Scientist: What surface of the target does this binder cover?

Colleague: A mostly helical stretch of a BlaI/MecI/CopY family transcriptional regulator from Eubacteriales. Phenylalanines and isoleucines form a hydrophobic patch there, bordered by glutamates, and the 65-residue minibinder lays two helices across it. All the structures and binding effects we discuss are computed, not measured.

Scientist: Here is the target sequence: MVKLFESEIKIMEVLWEKGNLKATDIVREMVKRTNWNKNTTYTVIKKCISKGAIRRDEPGFVCVPLVKKAEIQEYETNELIGRMFGGSISNFISSFFVHSHLSDKEIEEIEAMIKQHKSEETK

And here is the starting binder, our first working design: SRSERIRELEEQESELELVERIVLRYLAGARRAGNEEEARERRVELVIVRALLRIVRRKLREARQ

Co-folded model of the target and the binder:
């Protein structure tokens, strides 16, 4: 849905952790976390606003996050699937299986459920 | 440890729940486009993800007793 660059995600993380914040409070946080100066921080905040990820509330330039962390995670995972696996969820899931501890019996259980589903679909 | 096992399974559950939402979105998109071949593929993928969720949730129940 919303494509955010790494710098923009860093701003969003502050808001997801601390809730709504004035831009000046975000500046203080970003100095601590990344050593960004005020100008850099405001520039990135404004990009987040233009993309619809942050709403600016007045008075006081209060930044309200409009996107959830889960939405960004979902977007990033979807981009990975498209780029690395050609949009094949099955190939992504197969890569996941390599790093999990599924027993042979559990794999057979999954295969049986797939076979049953395909049998039901051809009716 | 038991706590590490539970944490690992919870992470797997959360990751699979995210993938389920993505597959559902792809399926909805295929249906709107009238792409029946893709819709069939997405339904199979959904079965796989849900089977994995069932397995992970069973392991969580066993680990938590």
């Amino acid at each position: 849905m919303v494509k955010l660059f790494e710098s923009e995600i860093k701003i969003m993380e502050v808001l997801w952790e601390k809730g709504n914040l004035k831009a000046t409070d975000i500046v203080r946080e970003m100095v601590k976390r990344t050593n960004w100066n005020k100008n850099t921080t405001y520039t990135v905040i404004k990009k987040c606003i233009s993309k619809g990820a942050i709403r600016r509330d007045e008075p006081g330039f209060v930044c309200v996050p409009l996107v959830k962390k889960a939405e960004i995670q979902e977007y990033e995972t979807n981009e990975l699937i498209g780029r690395m696996f050609g949009g094949s969820i099955s190939n992504f899931i197969s890569s996941f299986f390599v790093h999990s501890h599924l027993s042979d019996k559990e794999i057979e259980e999954i295969e049986a459920m797939i076979k049953q589903h395909k049998s039901e679909e051809t009716k | 440890s038991r706590s590490e096992r539970i944490r690992e399974l919870e992470e797997q559950e959360s990751e699979l729940e995210l993938v389920e939402r993505i597959v559902l979105r792809y399926l909805a998109g295929a249906r709107r486009a009238g792409n029946e071949e893709e819709a069939r593929e997405r339904r199979v993928e959904l079965v796989i993800v849900r089977a994995l969720l069932r397995i992970v949730r069973r392991k969580l129940r066993e680990a938590r007793q």

Is the R43E variant a stronger or weaker binder?

Colleague: Neither, it is predicted to be about on par. Binder Arg43, on helix 2, forms a salt bridge with target Glu121, and the edit puts two negative charges together instead. That suggests the pairing matters little. The working design stays.

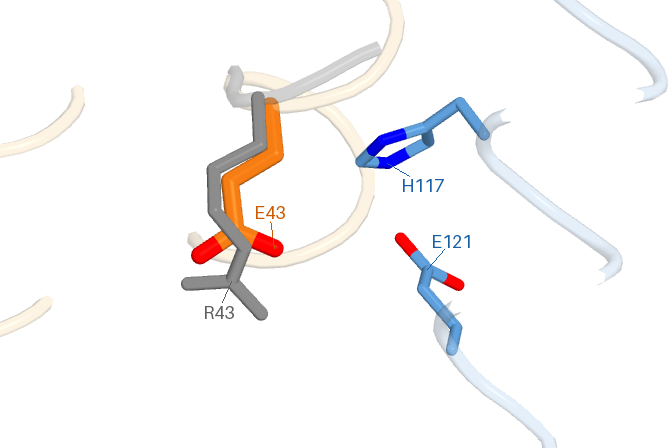
R43E near target His117 and Glu121, with the old side chain gray, the new one orange and target residues blue. Dashes in these pictures mark polar contacts in a single prediction; the text follows the consensus of the predictions, so the two can differ.

Scientist: Say what L18G+E45D does to the interaction.

Colleague: It tightens the predicted interaction and becomes the working design. On binder helix 1, Leu18 rests against target Gln73 and Glu74, whereas glycine makes no lasting contact. On helix 2, the shorter Asp45 trades a hydrogen bond to the backbone of target Ile89 for one to Ser90, and touches Ile89 and Ile93. Binder Ser14 also gains a hydrogen bond to target Gln73, though some other contacts go. Neither edit can be credited alone.

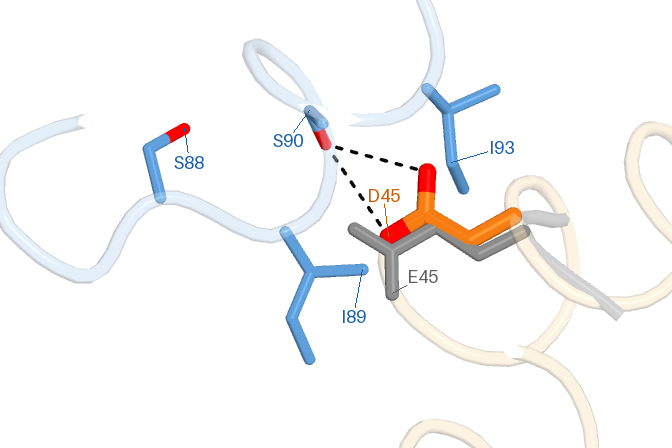
E45D with target Ser88, Ile89, Ser90 and Ile93.

Scientist: What is your best estimate of how R54E affects binding?

Colleague: It weakens binding, by this prediction. In the working design, Arg54 on helix 2 makes a salt bridge with target Glu109. Glutamate finds no stable partner, and binder Ile55 also loses touch with that target residue. Those losses may explain the setback, and Arg54 stays.

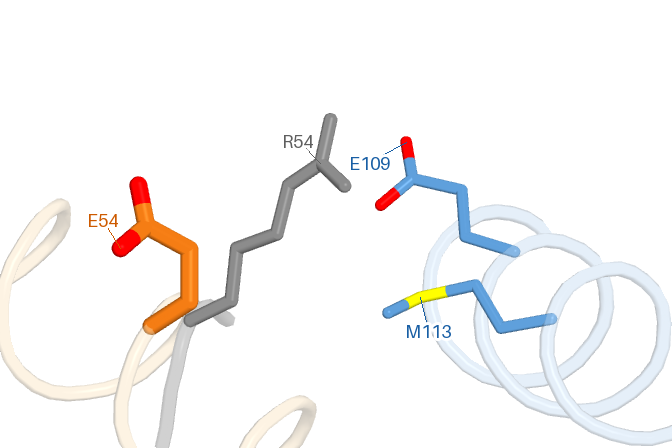
R54E with target Glu109 and Met113.

Scientist: Is V47A+R54S likely to strengthen binding?

Colleague: No, it is predicted to weaken it greatly, and both edits are dropped. Binder Val47, on helix 2, nestles against target Met113, Ile114 and His117, while the smaller alanine keeps only His117. Binder Ser54 cannot replace the salt bridge to target Glu109. Lost hydrophobic contact and lost charge pairing could both contribute.

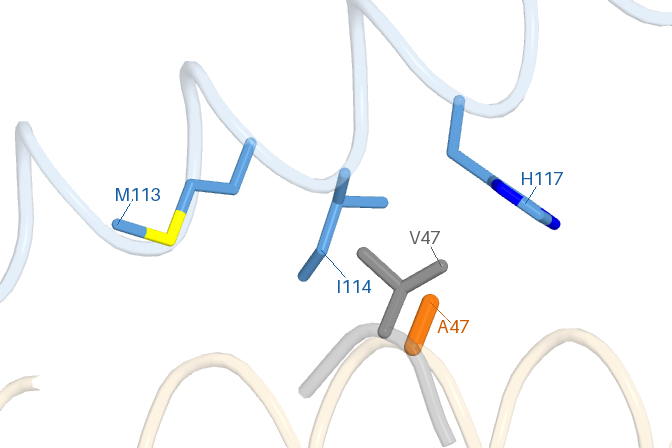
V47A with target Met113, Ile114 and His117.

Scientist: Is the K59R variant stronger or weaker than the working design?

Colleague: Stronger, as modelled, and it is carried forward. Binder Lys59, on helix 2, pairs with target Glu106. Arginine keeps that salt bridge and adds hydrogen bonds to the backbone of target Ser100 and His101. Its broad guanidinium group can serve several acceptors at once, which probably accounts for the gain.

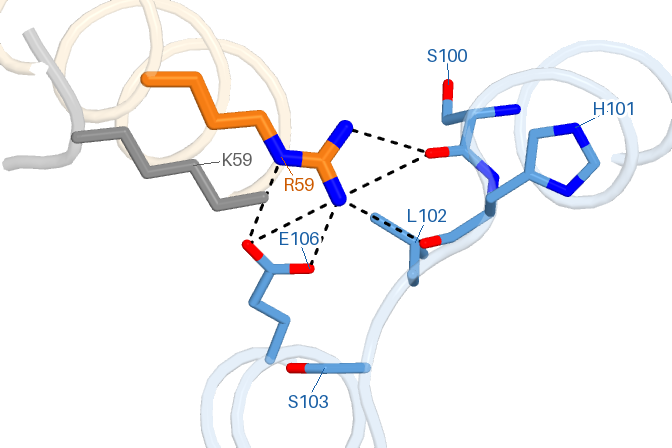
K59R with target Ser100, His101, Leu102, Ser103 and Glu106.

Scientist: What does S14F+L16F+R43Y+L52D do to the interaction?

Colleague: It loosens it severely in the prediction, so nothing is kept. In the working design, Ser14 hydrogen-bonds to target Gln73, Leu16 touches target Phe96, and Arg43 pairs with target Glu121. Binder Leu52, on helix 2, sits among target Phe96, Phe97, Leu102 and Ile110. Burying an aspartate there is a plausible culprit, but the variant cannot be placed reliably on the target, so its contacts are unknown and any of the edits may share the blame.

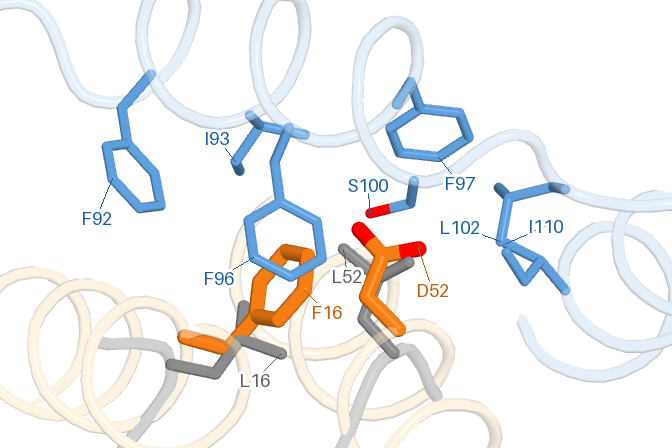
L52D and L16F laid onto the earlier design's pose, with target residues including Phe92, Phe96, Phe97, Leu102 and Ile110.

Scientist: Would you estimate that R43A strengthens, weakens or preserves binding?

Colleague: Preserves it, by this computed estimate. The binder gives up its salt bridge from Arg43 to target Glu121, and alanine only grazes target His117, while binder Arg40 comes against target Glu121. Again the arginine looks dispensable, but the working design is unchanged.

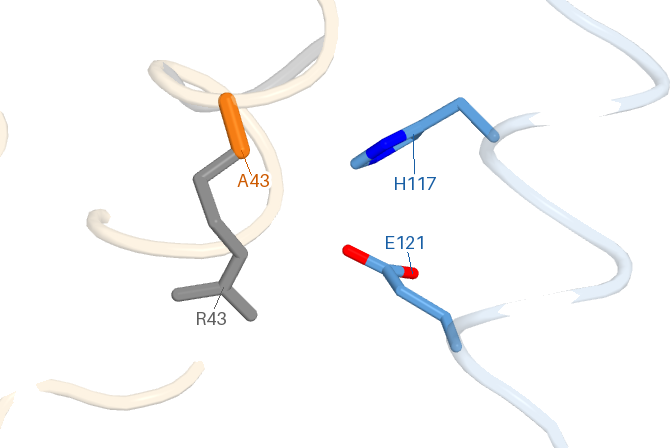
R43A with target His117 and Glu121.

Scientist: Is S14E likely to strengthen binding?

Colleague: No, it is expected to weaken it. Binder Ser14, on helix 1, hydrogen-bonds to target Gln73. Glutamate does too, and adds a salt bridge to target Lys69. However, binder Glu17 loses its hydrogen bond to target Gln73, and binder Val19 loses contact with target Thr77. The longer side chain may cost its neighbours more than it gains, and serine stays.

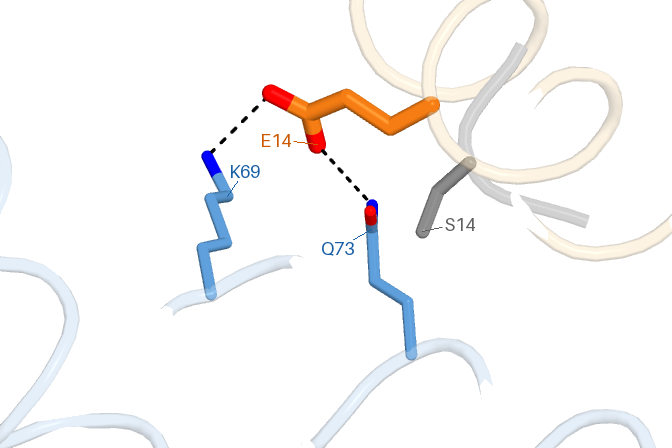
S14E with target Lys69 and Gln73.

Scientist: Does R21M make a stronger or weaker binder?

Colleague: Neither, its predicted binding is about level with the working design, which stands. Binder Arg21, on helix 1, leans on target Ala70, whereas methionine leans on Glu74. It looks like an even exchange.

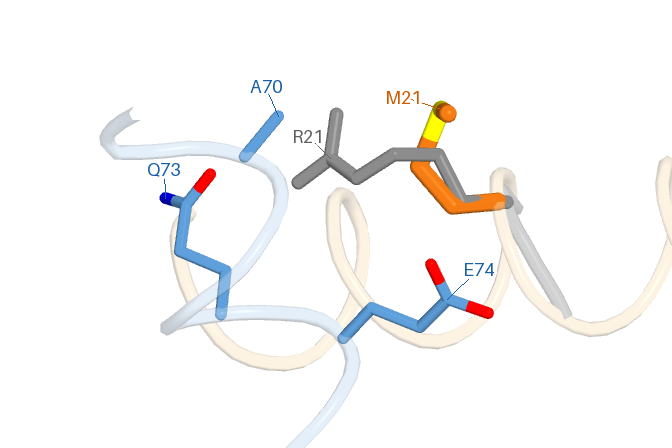
R21M with target Ala70, Gln73 and Glu74.

Scientist: Tell me what E15L+V23T+Y26R+R43A does to the interaction.

Colleague: It tightens the modelled interaction, and all four edits enter the working design. On binder helix 1, Glu15 only skims a largely hydrophobic patch, while leucine settles against target Leu80 and Phe92. Binder Thr23 and Arg26 touch target Ile89 as their predecessors do, and the arginine adds a hydrogen bond to the backbone of target Gly87. R43A removes the bridge to target Glu121, as it does alone without effect. The gain therefore probably comes from helix 1, though those edits cannot be separated.

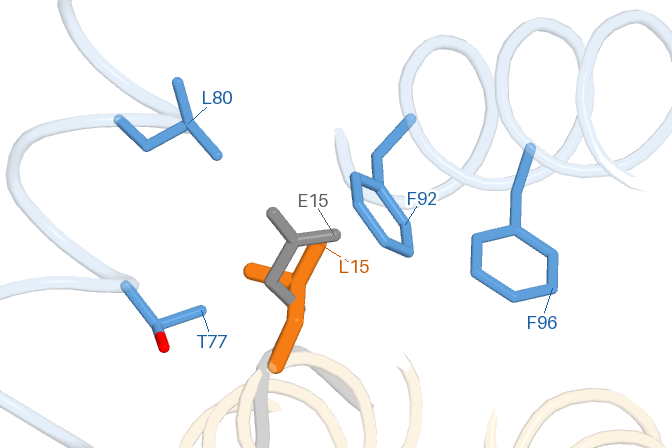
E15L with target Thr77, Leu80, Phe92 and Phe96.

Scientist: Could you give me your best estimate for Q12M?

Colleague: Binding is preserved, by this prediction. Binder Gln12, on helix 1, lies against target Phe96, and so does methionine. A greasier side chain seems to add nothing here, so glutamine remains.

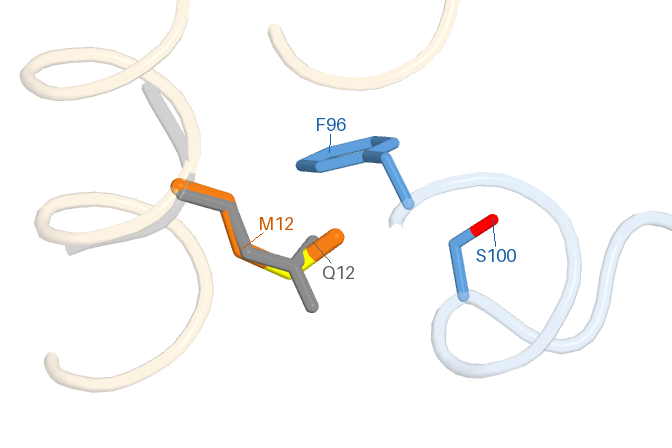
Q12M with target Phe96 and Ser100.

Scientist: Is G18H+R59E likely to improve binding?

Colleague: No, predicted binding is far weaker, and the variant is set aside. Binder His18 reaches target Ala70, Gln73, Glu74 and Thr77, where glycine makes hardly any contact, but binder Ser14, Leu15 and Leu16 each lose an interaction. Binder Glu59 forfeits the arginine's hydrogen bonds and salt bridge, and puts a negative charge beside target Glu106. Both crowding on helix 1 and repulsion on helix 2 could be involved.

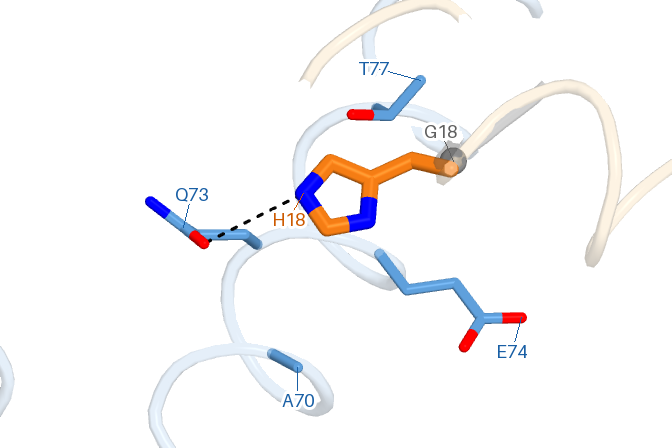
G18H with target Ala70, Gln73, Glu74 and Thr77.

Scientist: Is the R54D variant stronger or weaker?

Colleague: Neither, it is modelled as about on par, and the working design stays. Binder Arg54 pairs with target Glu109 and touches Met113, while aspartate holds on to nothing. The contacts don't explain why this is tolerated when R54E is not. The binder has changed in between, so the bridge's value may depend on its surroundings.

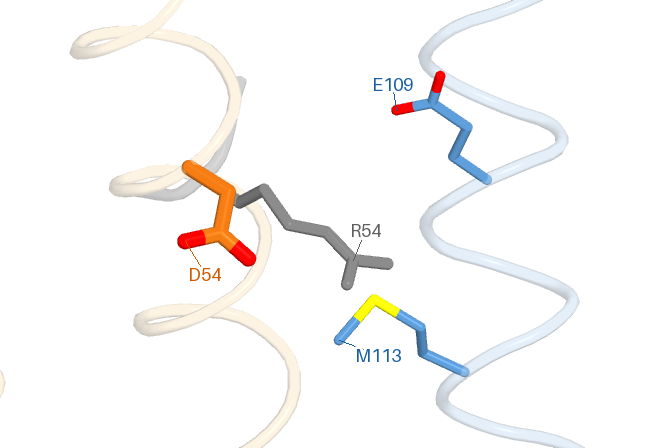
R54D with target Glu109 and Met113.

Scientist: Say what R21M+I22V does to the interaction.

Colleague: It tightens it, as predicted, giving a new working design. Binder Met21 keeps the arginine's contacts with target Ala70 and Glu74 and adds Gln73. Next to it on helix 1, Val22 keeps the isoleucine's contacts with target Glu74, Thr77 and Asn78 and adds Ile81. Binder Arg26 also gains a hydrogen bond to target Asn78. The smaller valine may let the helix seat better, but R21M's neutral result comes from an earlier design, so the credit stays with the pair.

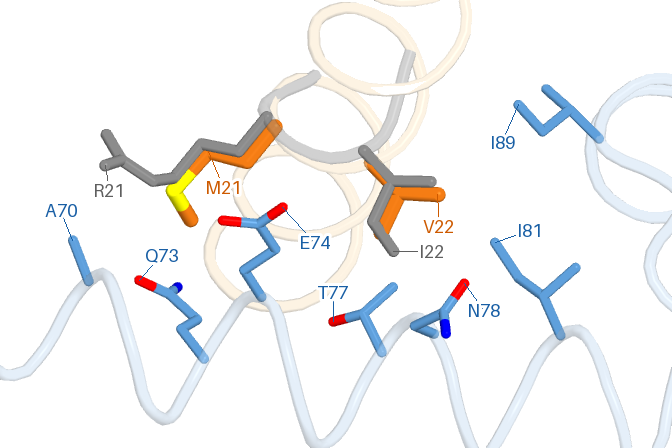
I22V and R21M with target residues including Ala70, Gln73, Glu74, Thr77, Asn78 and Ile81.

Scientist: By your estimate, does V47Y+L52K strengthen, weaken or preserve binding?

Colleague: It weakens predicted binding sharply and is not kept. Binder Tyr47 touches target His117 but loses valine's contacts with Met113 and Ile114. Binder Lys52 hydrogen-bonds to the backbone of target Phe97 and touches Ile110, but loses leucine's contacts with Phe96 and Leu102. The ring may be too bulky, and the charge is probably costly among hydrophobic residues, though their shares are unknown.

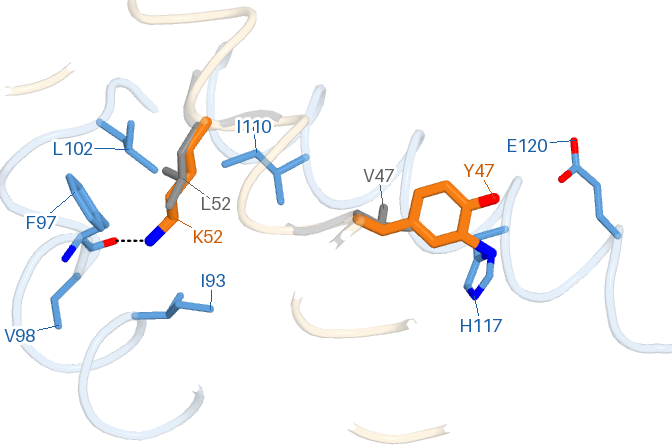
L52K and V47Y with target residues including Ile93, Phe97, Leu102, Ile110 and His117.

Scientist: Is L15F+R25L likely to strengthen binding?

Colleague: No, weaker binding is expected, so neither edit stays. Binder Leu15 now touches only target Phe92, and phenylalanine adds Thr77 and Leu80. Further along helix 1, Leu25 still touches target Glu74 but lacks arginine's salt bridge to it, and binder Met21 loses target Ala70 and Gln73. These losses may outweigh the ring's extra reach.

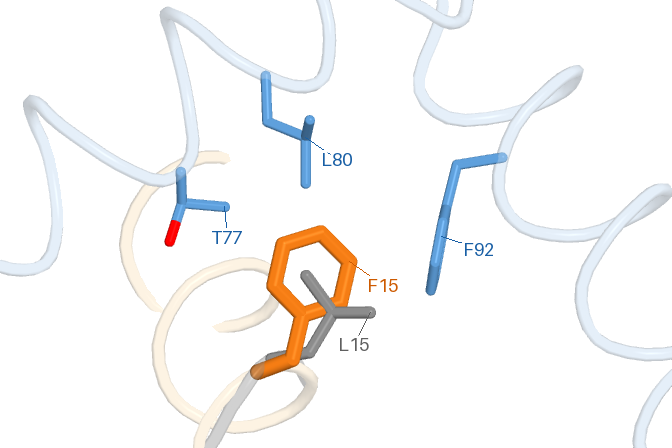
L15F with target Thr77, Leu80 and Phe92.

Scientist: Is L15Y+R59E stronger or weaker than the working design?

Colleague: Weaker, in the prediction, and it is not carried forward. Binder Tyr15 merely brushes target Thr77 and Phe92, where leucine rests against Phe92. Binder Glu59 again replaces arginine's bonds with a like charge near target Glu106. Both variants containing R59E fare poorly, which fits repulsion, although neither isolates it.

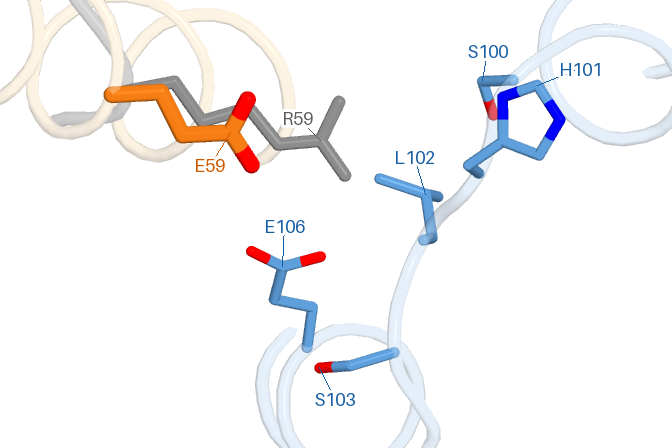
R59E with target Ser100, His101, Leu102, Ser103 and Glu106.

Scientist: Which design is best overall?

Colleague: The one carrying E15L+L18G+R21M+I22V+V23T+Y26R+R43A+E45D+K59R. It is predicted to bind far better than the starting design, and its interface is modelled with confidence. Its sequence is: SRSERIRELEEQESLLEGVEMVTLRRLAGARRAGNEEEARERAVDLVIVRALLRIVRRRLREARQ

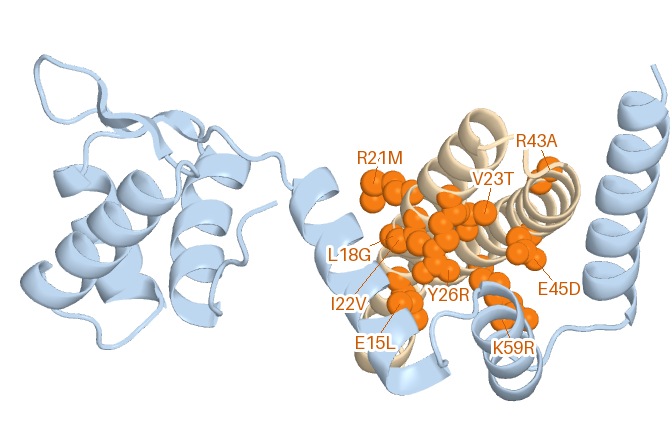
The whole final complex, with the target pale blue, the binder pale orange and side chains that differ from the start as orange spheres.

Scientist: So what does this target want from a binder?

Colleague: The predictions favor aliphatic side chains of moderate size over the hydrophobic patch. On binder helix 2, Val47, Ile48, Leu52 and Ile55 cover target residues such as Ile93, Phe97, Leu102, Ile110 and Ile114. On helix 1, Leu15, Leu16 and Val19 meet target Phe92. Binder Gly18, Met21, Val22 and Asp45 are part of the favored arrangement, although they, like Leu15, arrive in combined edits.

Around that core, the predictions favor polar side chains with suitable partners. The clearest case is binder Arg59, which engages target Glu106 and the nearby backbone. Binder Arg25 pairs with target Glu74, Arg26 bonds to target Asn78 and Gly87, and the small Ser14 suits target Gln73. Binder position 43 is tolerant, position 12 accepts methionine, and the evidence at position 54 is mixed.

They argue against glutamate at binder position 14 and, from combined edits only, against a charge at 52, alanine or tyrosine at 47, glutamate at 59 and removing the salt bridge at 25. Variants with larger rings at 15 or 18 also have weaker predicted binding, even where the ring itself touches more of the target.